Substitutions in a minibinder against the bacterial molecular chaperone TorD

Target sequence (TorD): MIMSVQTIQEMIEYANARSAIYKLLSTTFTKELSKESLEIFRGNKLAETLRDLGIDFGNNFYTCDAEELVKKLSEEYAALFILPGGINPTESVARSGLYMQAFAGQTLKFYKQCGFILSDDFKGFPDHIGIELEFMSHLSKNEAITYKNGAEDEAKKWSAHQKMFLEEHLSHWAMDLAKNVAAYTQQSFYREIAHFLYEFIGEETKEFARGAGYSDGQTA

Starting binder sequence (68 residues): MRRRFSREEWRDLLRRLGFYIAALARRVARANREGIDAGEKPFEGLDPDDPDDWAILDDLDDYLAALD

A model of the two together, with the target as the first chain:
Amino acid sequence: MIMSVQTIQEMIEYANARSAIYKLLSTTFTKELSKESLEIFRGNKLAETLRDLGIDFGNNFYTCDAEELVKKLSEEYAALFILPGGINPTESVARSGLYMQAFAGQTLKFYKQCGFILSDDFKGFPDHIGIELEFMSHLSKNEAITYKNGAEDEAKKWSAHQKMFLEEHLSHWAMDLAKNVAAYTQQSFYREIAHFLYEFIGEETKEFARGAGYSDGQTA
Amino acid sequence: MRRRFSREEWRDLLRRLGFYIAALARRVARANREGIDAGEKPFEGLDPDDPDDWAILDDLDDYLAALD
């Protein structure tokens, strides 16, 4: 049974790690890079791990004055996602060319079915890339928590929710969004983080397609 | 930019990445008083900026020590 205990601990660790990655990506695509987020990205061990993954934001990112860099990257965020001529970061526009179409309603319905309710104060689009990534972060965290609590059957349900959301929503548009950001941006930070988003979502989709504990028991 | 990684290499790199993100984010969030504009909190009852959200890894303190 030592092998079983190690496997459960590995599942906990991986789900927590995935949750943290989704959360950082969510923040990066939901709003301008903050000084706080920059401090995270500038961490030596994080930077080394990113470099091992083939992601290098360049020397200037790590040595430039923090306030100056934040201002520069805030201007790029606006050029990418806010100003005309940029990229629309919503599933509905990506898949149908129109705001608040069927895909926005579908994501909202999916959130509710998993027990997640949009806040009354939320003013954004429920199908914004950052919100969909934030949702995945919470699903992965719940998987880790339920494994840690010994609720293995419940953890598998959280894993199944992740698989379904990737297959029905995120995988349909997030990789193309990432390609468009990488092609459009003038800043190496956004090019490299978009390349990582592309690879991460691609590998997540392939991993869940291999049947990550999901084969039956689903109601149609 | 895509590098070839075995499944085990990819998973190991992601595990390490996630742990360092969590460790750094918790450290920054504890030092940060920038909750004033609330940011994006799309889901009721959940706070993506809560430093305690990053505390569920048993060995996170070990990763924090490695950052020093």
């Amino acid at each position: 049974m030592i092998m079983s205990v190690q496997t459960i601990q590995e599942m906990i660790e991986y789900a927590n790690a995935r949750s943290a990655i989704y959360k950082l990506l969510s923040t990066t695509f939901t709003k301008e890079l903050s000084k706080e987020s920059l401090e995270i990205f500038r961490g030596n061990k994080l930077a080394e791990t990113l470099r091992d993954l083939g992601i290098d934001f360049g020397n200037n990112f790590y040595t430039c004055d923090a306030e100056e860099l934040v201002k520069k990257l805030s201007e790029e965020y606006a050029a990418l996602f806010i100003l005309p001529g940029g990229i629309n970061p919503t599933e509905s526009v990506a898949r149908s060319g129109l705001y608040m179409q069927a895909f926005a309603g579908q994501t909202l319905k999916f959130y509710k079915q998993c027990g997640f309710i949009l806040s009354d104060d939320f003013k954004g689009f429920p199908d914004h890339i950052g919100i969909e990534l934030e949702f995945m972060s919470h699903l992965s965290k719940n998987e880790a928590i339920t494994y840690k609590n010994g609720a293995e059957d419940e953890a598998k349900k959280w894993s199944a929710h992740q698989k379904m959301f990737l297959e029905e929503h995120l995988s349909h548009w997030a990789m193309d969004l990432a390609k468009n950001v990488a092609a459009y941006t003038q800043q190496s930070f956004y090019r490299e983080i978009a390349h990582f988003l592309y690879e991460f979502i691609g590998e997540e989709t392939k991993e869940f397609a291999r049947g990550a504990g999901y084969s039956d028991g689903q109601t149609a | 930019m895509r590098r070839r990684f075995s499944r085990e290499e990819w998973r190991d790199l992601l595990r390490r990445l996630g742990f360092y993100i969590a460790a750094l984010a918790r450290r920054v969030a504890r030092a940060n008083r920038e909750g004033i504009d609330a940011g994006e909190k799309p889901f009721e009852g959940l706070d993506p900026d809560d430093p305690d959200d990053w505390a569920i890894l048993d060995d996170l303190d070990d990763y924090l020590a490695a950052l020093d």

The site is a largely helical surface with a hydrophobic center (TorD I21, L24, L46, L50, L53, F196 and F200) and a charged rim. The binder's first helix lays W10, L13, L14, L17, I21 and L24 along it. In the starting model, the following loop rests F43 near TorD F116 and I131, and the second helix reaches TorD K23, K141 and K148. Target residues are marked "TorD" or "target" throughout; all others belong to the binder. All structures and binding outcomes are computed predictions, with no experimental measurements behind them.

Step 1. Predicted affinity following E40N turns out essentially unchanged. Loop residue E40 only grazes TorD F122, and asparagine finds no lasting partner, so the charge here seems to matter little. The starting design remains the running best.

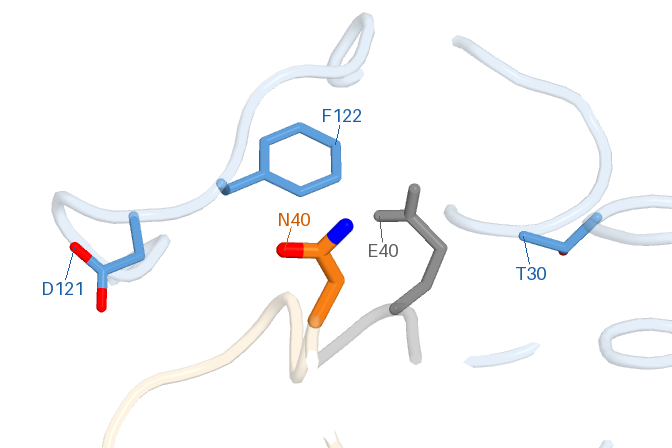
E40N beside TorD T30, D121 and F122, with the old side chain gray, the new one orange and target residues blue. In every panel, a dashed line is a polar contact in that particular model; the description keeps to bonds found in a majority of the models.

Step 2. F5Y + G18Q + F19E appears to impair predicted binding severely. Beforehand, F5 rests on TorD L53, G18 lies just against target A17, A20 and I21, and F19 covers target E13 and A17. The variant cannot be placed reliably. Glutamine may crowd a space suited to glycine, and glutamate may repel TorD E13, but neither effect is isolated. The set is dropped.

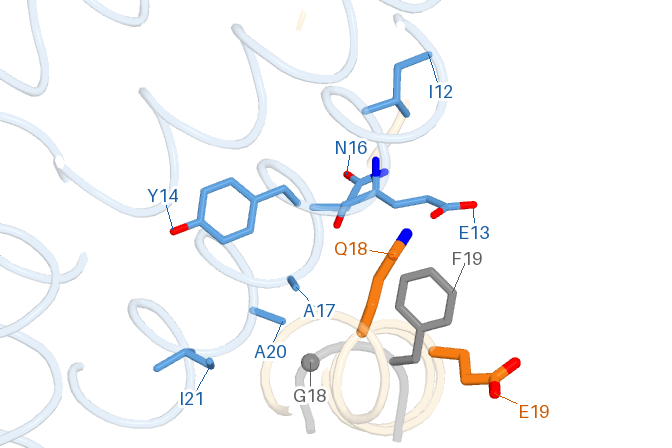
G18Q and F19E with TorD E13, A17, A20 and I21.

Step 3. The I21T variant, set against the running best, is predicted to be a roughly equivalent binder. I21, in the first helix, sits among TorD A20, I21, L24 and L46, whereas threonine reaches only target A20 and L24. A smaller, uncharged side chain seems tolerable, though it brings no advantage, and I21 stays.

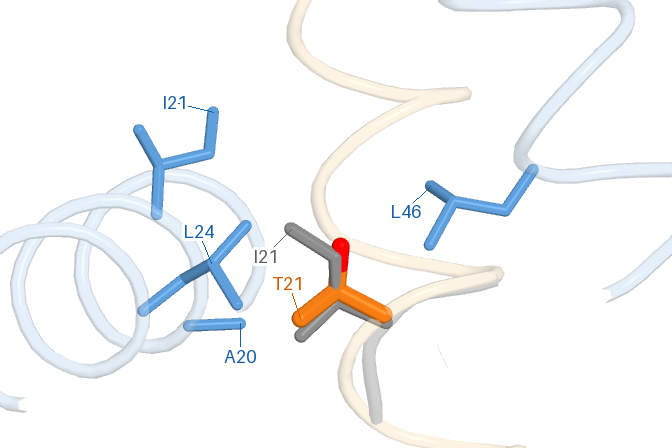
I21T among TorD A20, I21, L24 and L46.

Step 4. What I21E produces is far weaker predicted binding. Isoleucine's nonpolar contacts give way to a complex with no dependable arrangement. Since threonine is tolerated here, the likely problem is placing a longer, charged side chain in a hydrophobic patch, where it would shed water without gaining a compensating partner. I21 is retained.

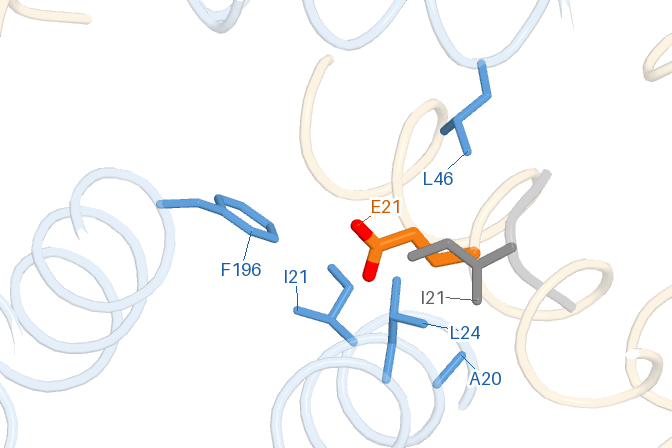
I21E among TorD A20, I21, L24, L46 and F196.

Step 5. Computed affinity following L13Y + D50E turns out much lower. L13 lies against TorD D52 and L53, while loop residue D50 only brushes target K23. The variant has no trustworthy docked structure. A bulky tyrosine at the closer contact is the more plausible cause, although the two changes are not separated. Neither is kept.

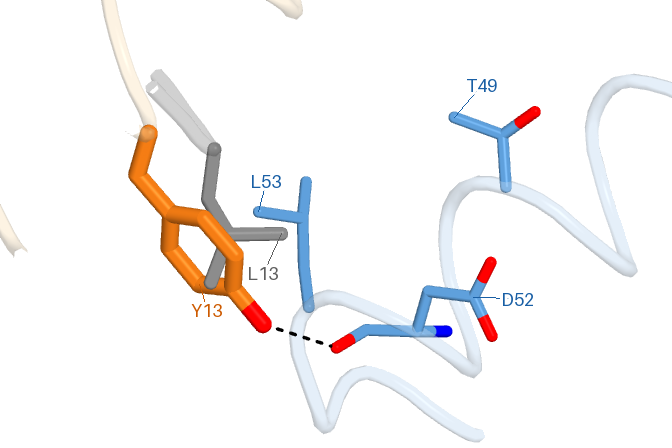
L13Y beside TorD T49, D52 and L53.

Step 6. L14W + L24V appears to impair modelled binding greatly. L14 fits against TorD I21, F196 and F200, and L24 against target I40, G43 and L46. The new contacts cannot be assigned with confidence. Tryptophan may overfill the central pocket, while valine has less reach than leucine and suits a helix less well. Either could contribute, and both are discarded.

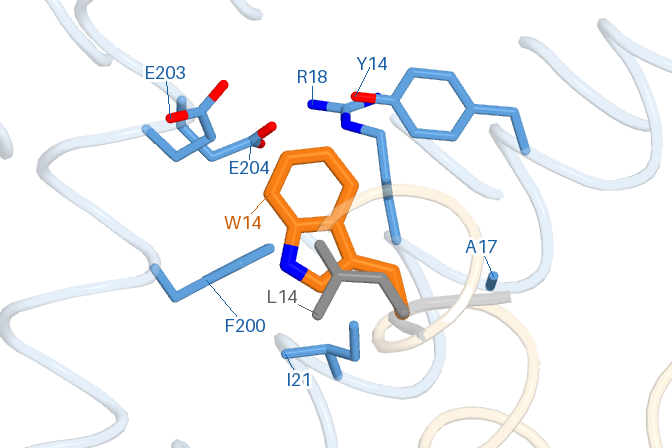
L14W with TorD Y14, R18, I21 and F200.

Step 7. The A38P variant is predicted to be a stronger binder than the running best. Loop residue A38 has no regular target contact, and proline only skims TorD E39, but the binder shifts on the target. W54 gains contact with TorD E13, and L64 and L67 with target K23. Meanwhile F19 leaves target E13 and A17, and R16 loses its salt bridge to target D52. Proline restricts the backbone, so it may favor a loop shape that seats the second helix better. A38P is carried forward.

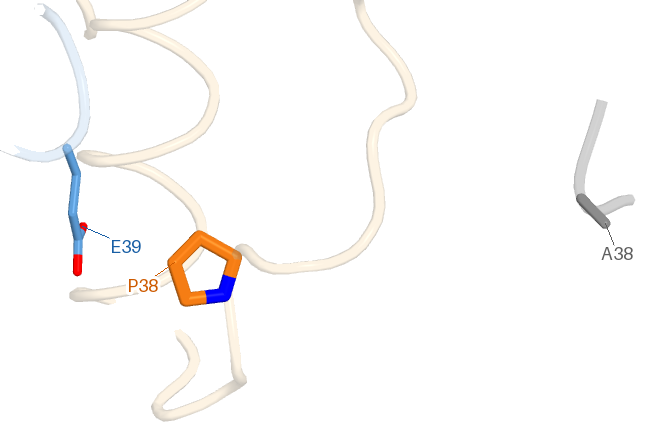
A38P near TorD E39, with the old binder laid onto the new pose.

Step 8. What L14I produces in the model is practically unaltered binding. Both isomers touch TorD Y14, I21, F196 and F200, suggesting that this pocket accepts different branching when size and hydrophobicity are preserved. The running best keeps L14.

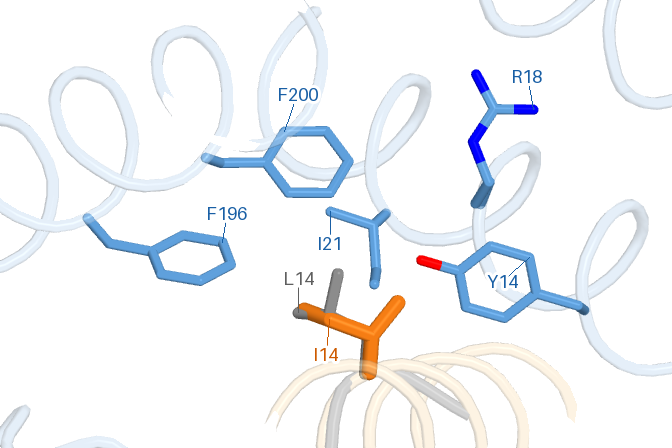
L14I among TorD Y14, I21, F196 and F200.

Step 9. Predicted affinity following L14M + L24E + G39A turns out higher. Methionine holds the contacts with TorD I21, F196 and F200 and trades target Y14 for L53. E24 still lies against TorD I40 and G43, but replaces leucine's contact with target L46 by hydrogen bonds to the backbone of target N44 and K45. In the loop, A39 lightly meets TorD E39, where glycine had no partner. Glutamate may suit this edge because its stem can pack while its carboxylate accepts backbone hydrogen bonds. This step cannot divide the credit, and all three substitutions enter the running best.

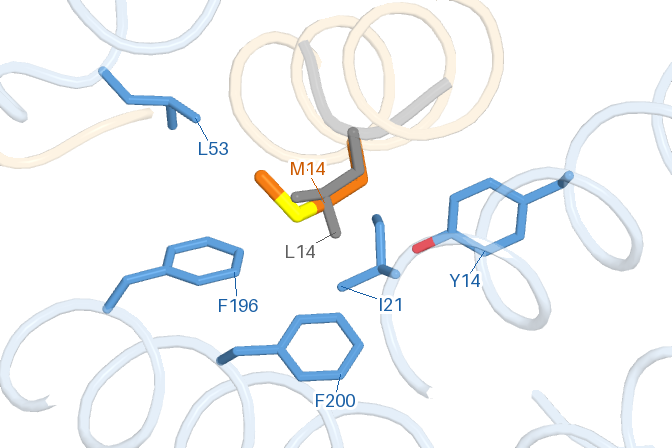
L14M among TorD Y14, I21, L53, F196 and F200.

Step 10. E24Q + V28L appears to impair predicted binding. Glutamine stays against TorD I40 and G43 but lacks glutamate's backbone hydrogen bonds. One helical turn along, V28 meets target E36, E39 and I40, whereas leucine retains only target E36. Lost polar anchoring and poorer packing are both plausible causes, and the pair is rejected.

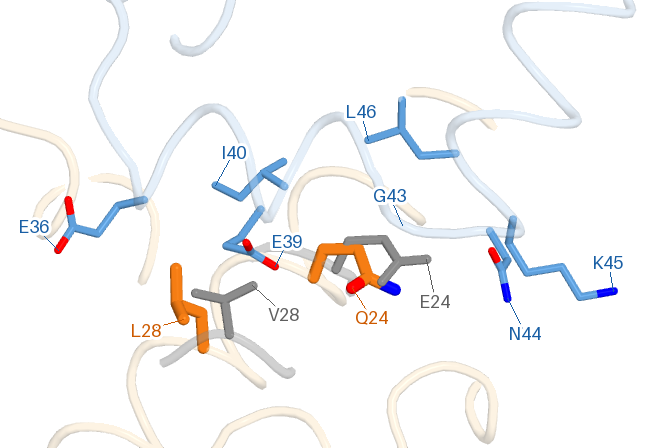
E24Q and V28L with TorD E36, E39, I40, G43, N44 and K45.

Step 11. The M14L + E40D variant is computed to bind about as well as the running best. Leucine keeps TorD I21, F196 and F200 but releases target L53, which L17 picks up, perhaps in compensation. Neither acidic residue at position 40 engages the target consistently. The running best is unchanged.

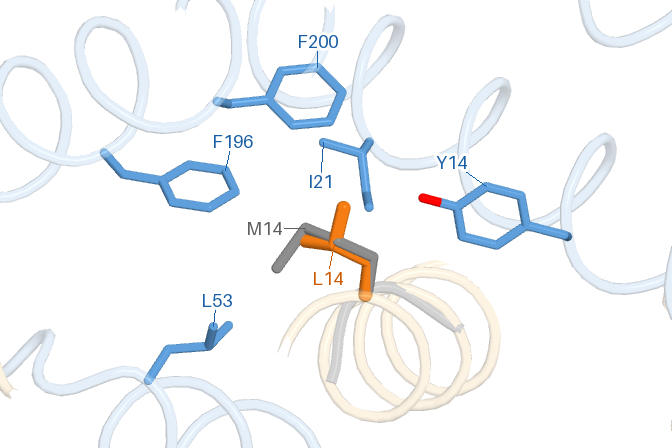
M14L among TorD Y14, I21, L53, F196 and F200.

Step 12. What L13I + D58H produces is much the same predicted binding. Isoleucine preserves the contact with TorD L53. In the second helix, histidine gives up the D58 salt bridge to target K148 and only grazes target N16 and K148. Salt bridges appear from R11 to TorD E207 and from R16 to TorD D52, possibly offsetting that loss. Neither substitution is adopted.

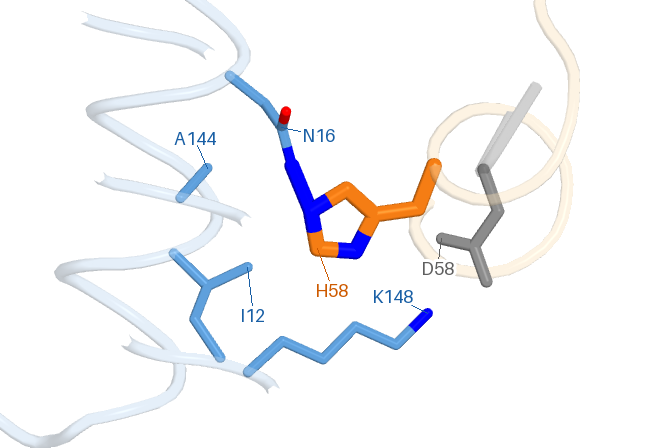
D58H near TorD I12, N16, A144 and K148.

Step 13. Modelled affinity following D58F turns out lower. The salt bridge to TorD K148 disappears, and F58 instead makes a backbone hydrogen bond to target K45, on another part of the site. R15 also loses its salt bridge to TorD E13. Because the histidine variant loses the bridge to target K148 without a net penalty, the cost here may come from a rearrangement around the large nonpolar ring. D58 stays.

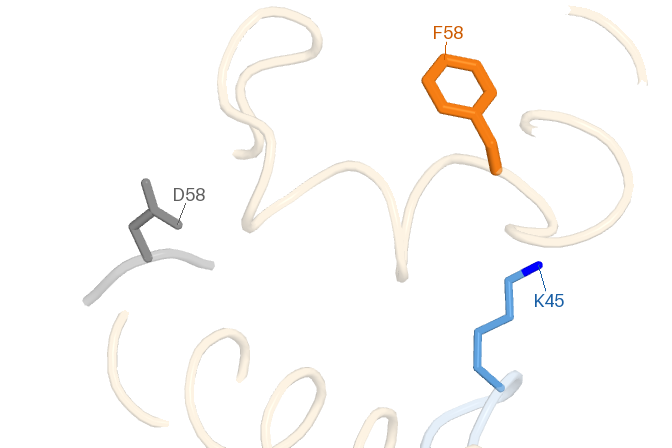
D58F with TorD K45, the old binder laid onto the new pose.

Step 14. R2Q + L67F appears to have no appreciable effect on predicted binding. R2 makes only glancing contact with TorD H195, and glutamine makes none that persists. Phenylalanine covers the same target K23, L24, T27 and I40 as leucine and adds a backbone hydrogen bond to target K31, with no evident net benefit. The pair is not kept.

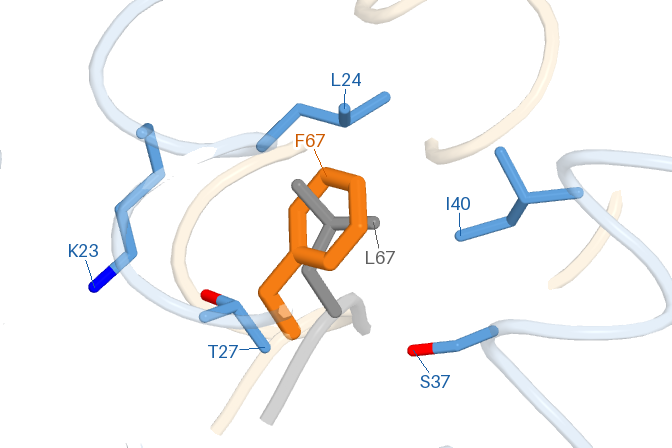
L67F against TorD K23, L24, T27 and I40.

Step 15. The M14L variant, set against the running best, is an approximately equivalent binder in the prediction. Leucine exchanges TorD L53 for Y14 while holding target I21, F196 and F200. This lone reversion suggests that the gain in step 9 owes more to L24E, G39A or both than to methionine. M14 remains.

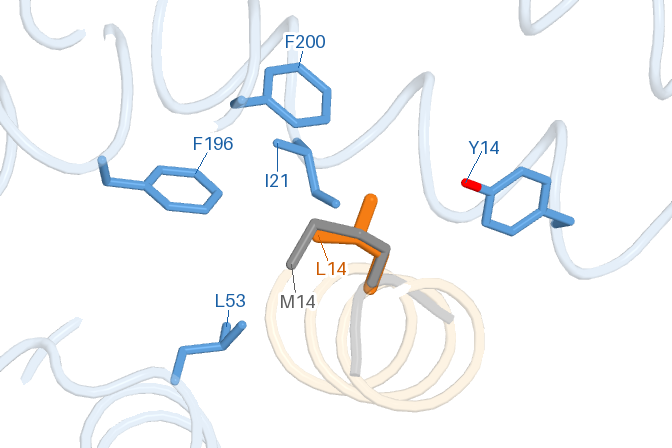
M14L with TorD Y14, I21, L53, F196 and F200.

Step 16. What R11I + R15L produces is tighter predicted binding. In the first helix, I11 keeps the contact with TorD Y14 but loses arginine's hydrogen bond to target Q6. L15 replaces a salt bridge to target E13 with packing against target E13 and Y14. Elsewhere, R16 regains its salt bridge to TorD D52, and E24 loses its hydrogen bond to target N44. Nonpolar cover for the target's tyrosine ring may be worth more than the polar contacts of two flexible arginines. Both substitutions are carried forward, their separate contributions unknown.

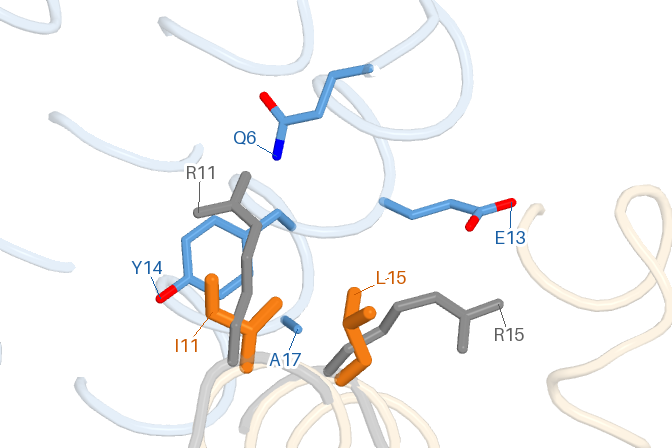
R11I and R15L with TorD Q6, E13, Y14 and A17.

Step 17. Computed affinity following E24R + D58P turns out far lower. Arginine abandons the hydrogen bond to the TorD K45 backbone, forming a salt bridge and a backbone hydrogen bond with target E39 instead. Proline loses the salt bridge to target K148 and, lacking an amide hydrogen, may disrupt the second helix. Either change could be responsible, and both are dropped.

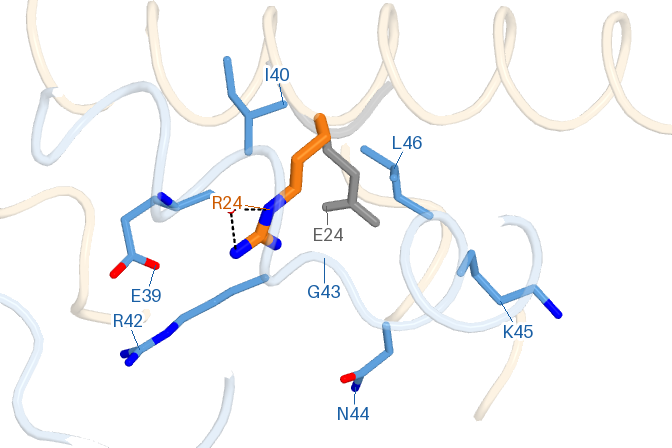
E24R beside TorD E39, I40, G43, N44 and K45.

Step 18. M14L + I21L + K41R appears to impair binding in the model. L14 again exchanges TorD L53 for Y14. L21 keeps target A20, L24 and L46 but loses target I21, and loop residue R41 gives up lysine's contact with target N44. The E44 hydrogen bond to TorD N44 also disappears. M14L alone is neutral in step 15, which points toward I21L, K41R or the combination. None is retained.

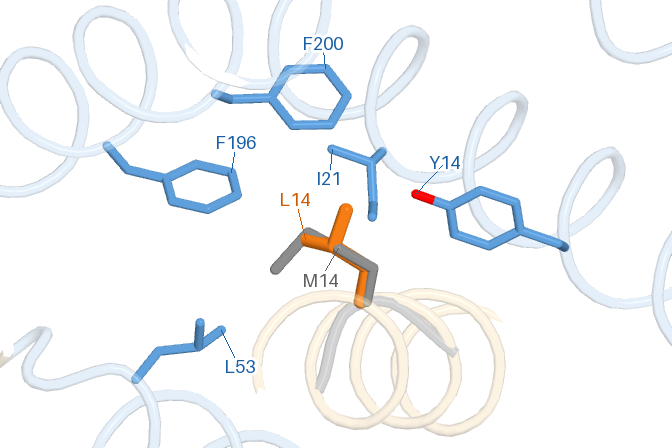
M14L beside TorD Y14, I21, L53, F196 and F200.

The best design overall is that of step 16, carrying R11I + L14M + R15L + L24E + A38P + G39A. It is predicted to bind far better than the start, and its interface is modelled with confidence.

Final binder sequence: MRRRFSREEWIDLMLRLGFYIAAEARRVARANREGIDPAEKPFEGLDPDDPDDWAILDDLDDYLAALD

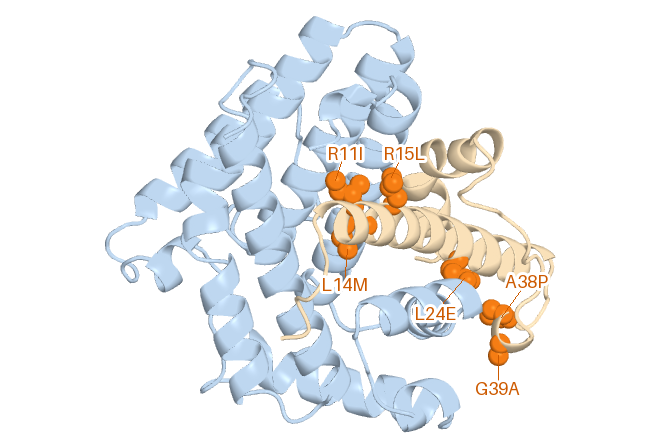
The final complex, with TorD pale blue, the binder pale orange and side chains that differ from the start as orange spheres.

The predictions favor a first helix that presents a continuous nonpolar face to TorD. W10, L13, M14, L17 and I21 cover the hydrophobic center, and aliphatic residues at 11 and 15 extend that face over target Y14. Position 14 accepts methionine, leucine or isoleucine, and position 21 accepts isoleucine or threonine. At the edge, the favored combination is glutamate at 24, within reach of the target K45 backbone, and valine at 28 against target E36, E39 and I40.

In the loop, the predictions favor proline at 38, probably for its effect on shape, with alanine accompanying it at 39, while position 40 seems permissive. The second helix adds packing through W54, L57, L60, L64 and L67, and acidic D58, D61 and D68 pair with TorD K148, K23 and K31, respectively.

The clearest things to avoid are a negative charge at 21 and phenylalanine at 58, each of which lowers predicted binding by itself. Large aromatics at 13 or 14, glutamine at 18, glutamate at 19, arginine at 24 and proline within the second helix also warrant caution, although each is seen only alongside other substitutions.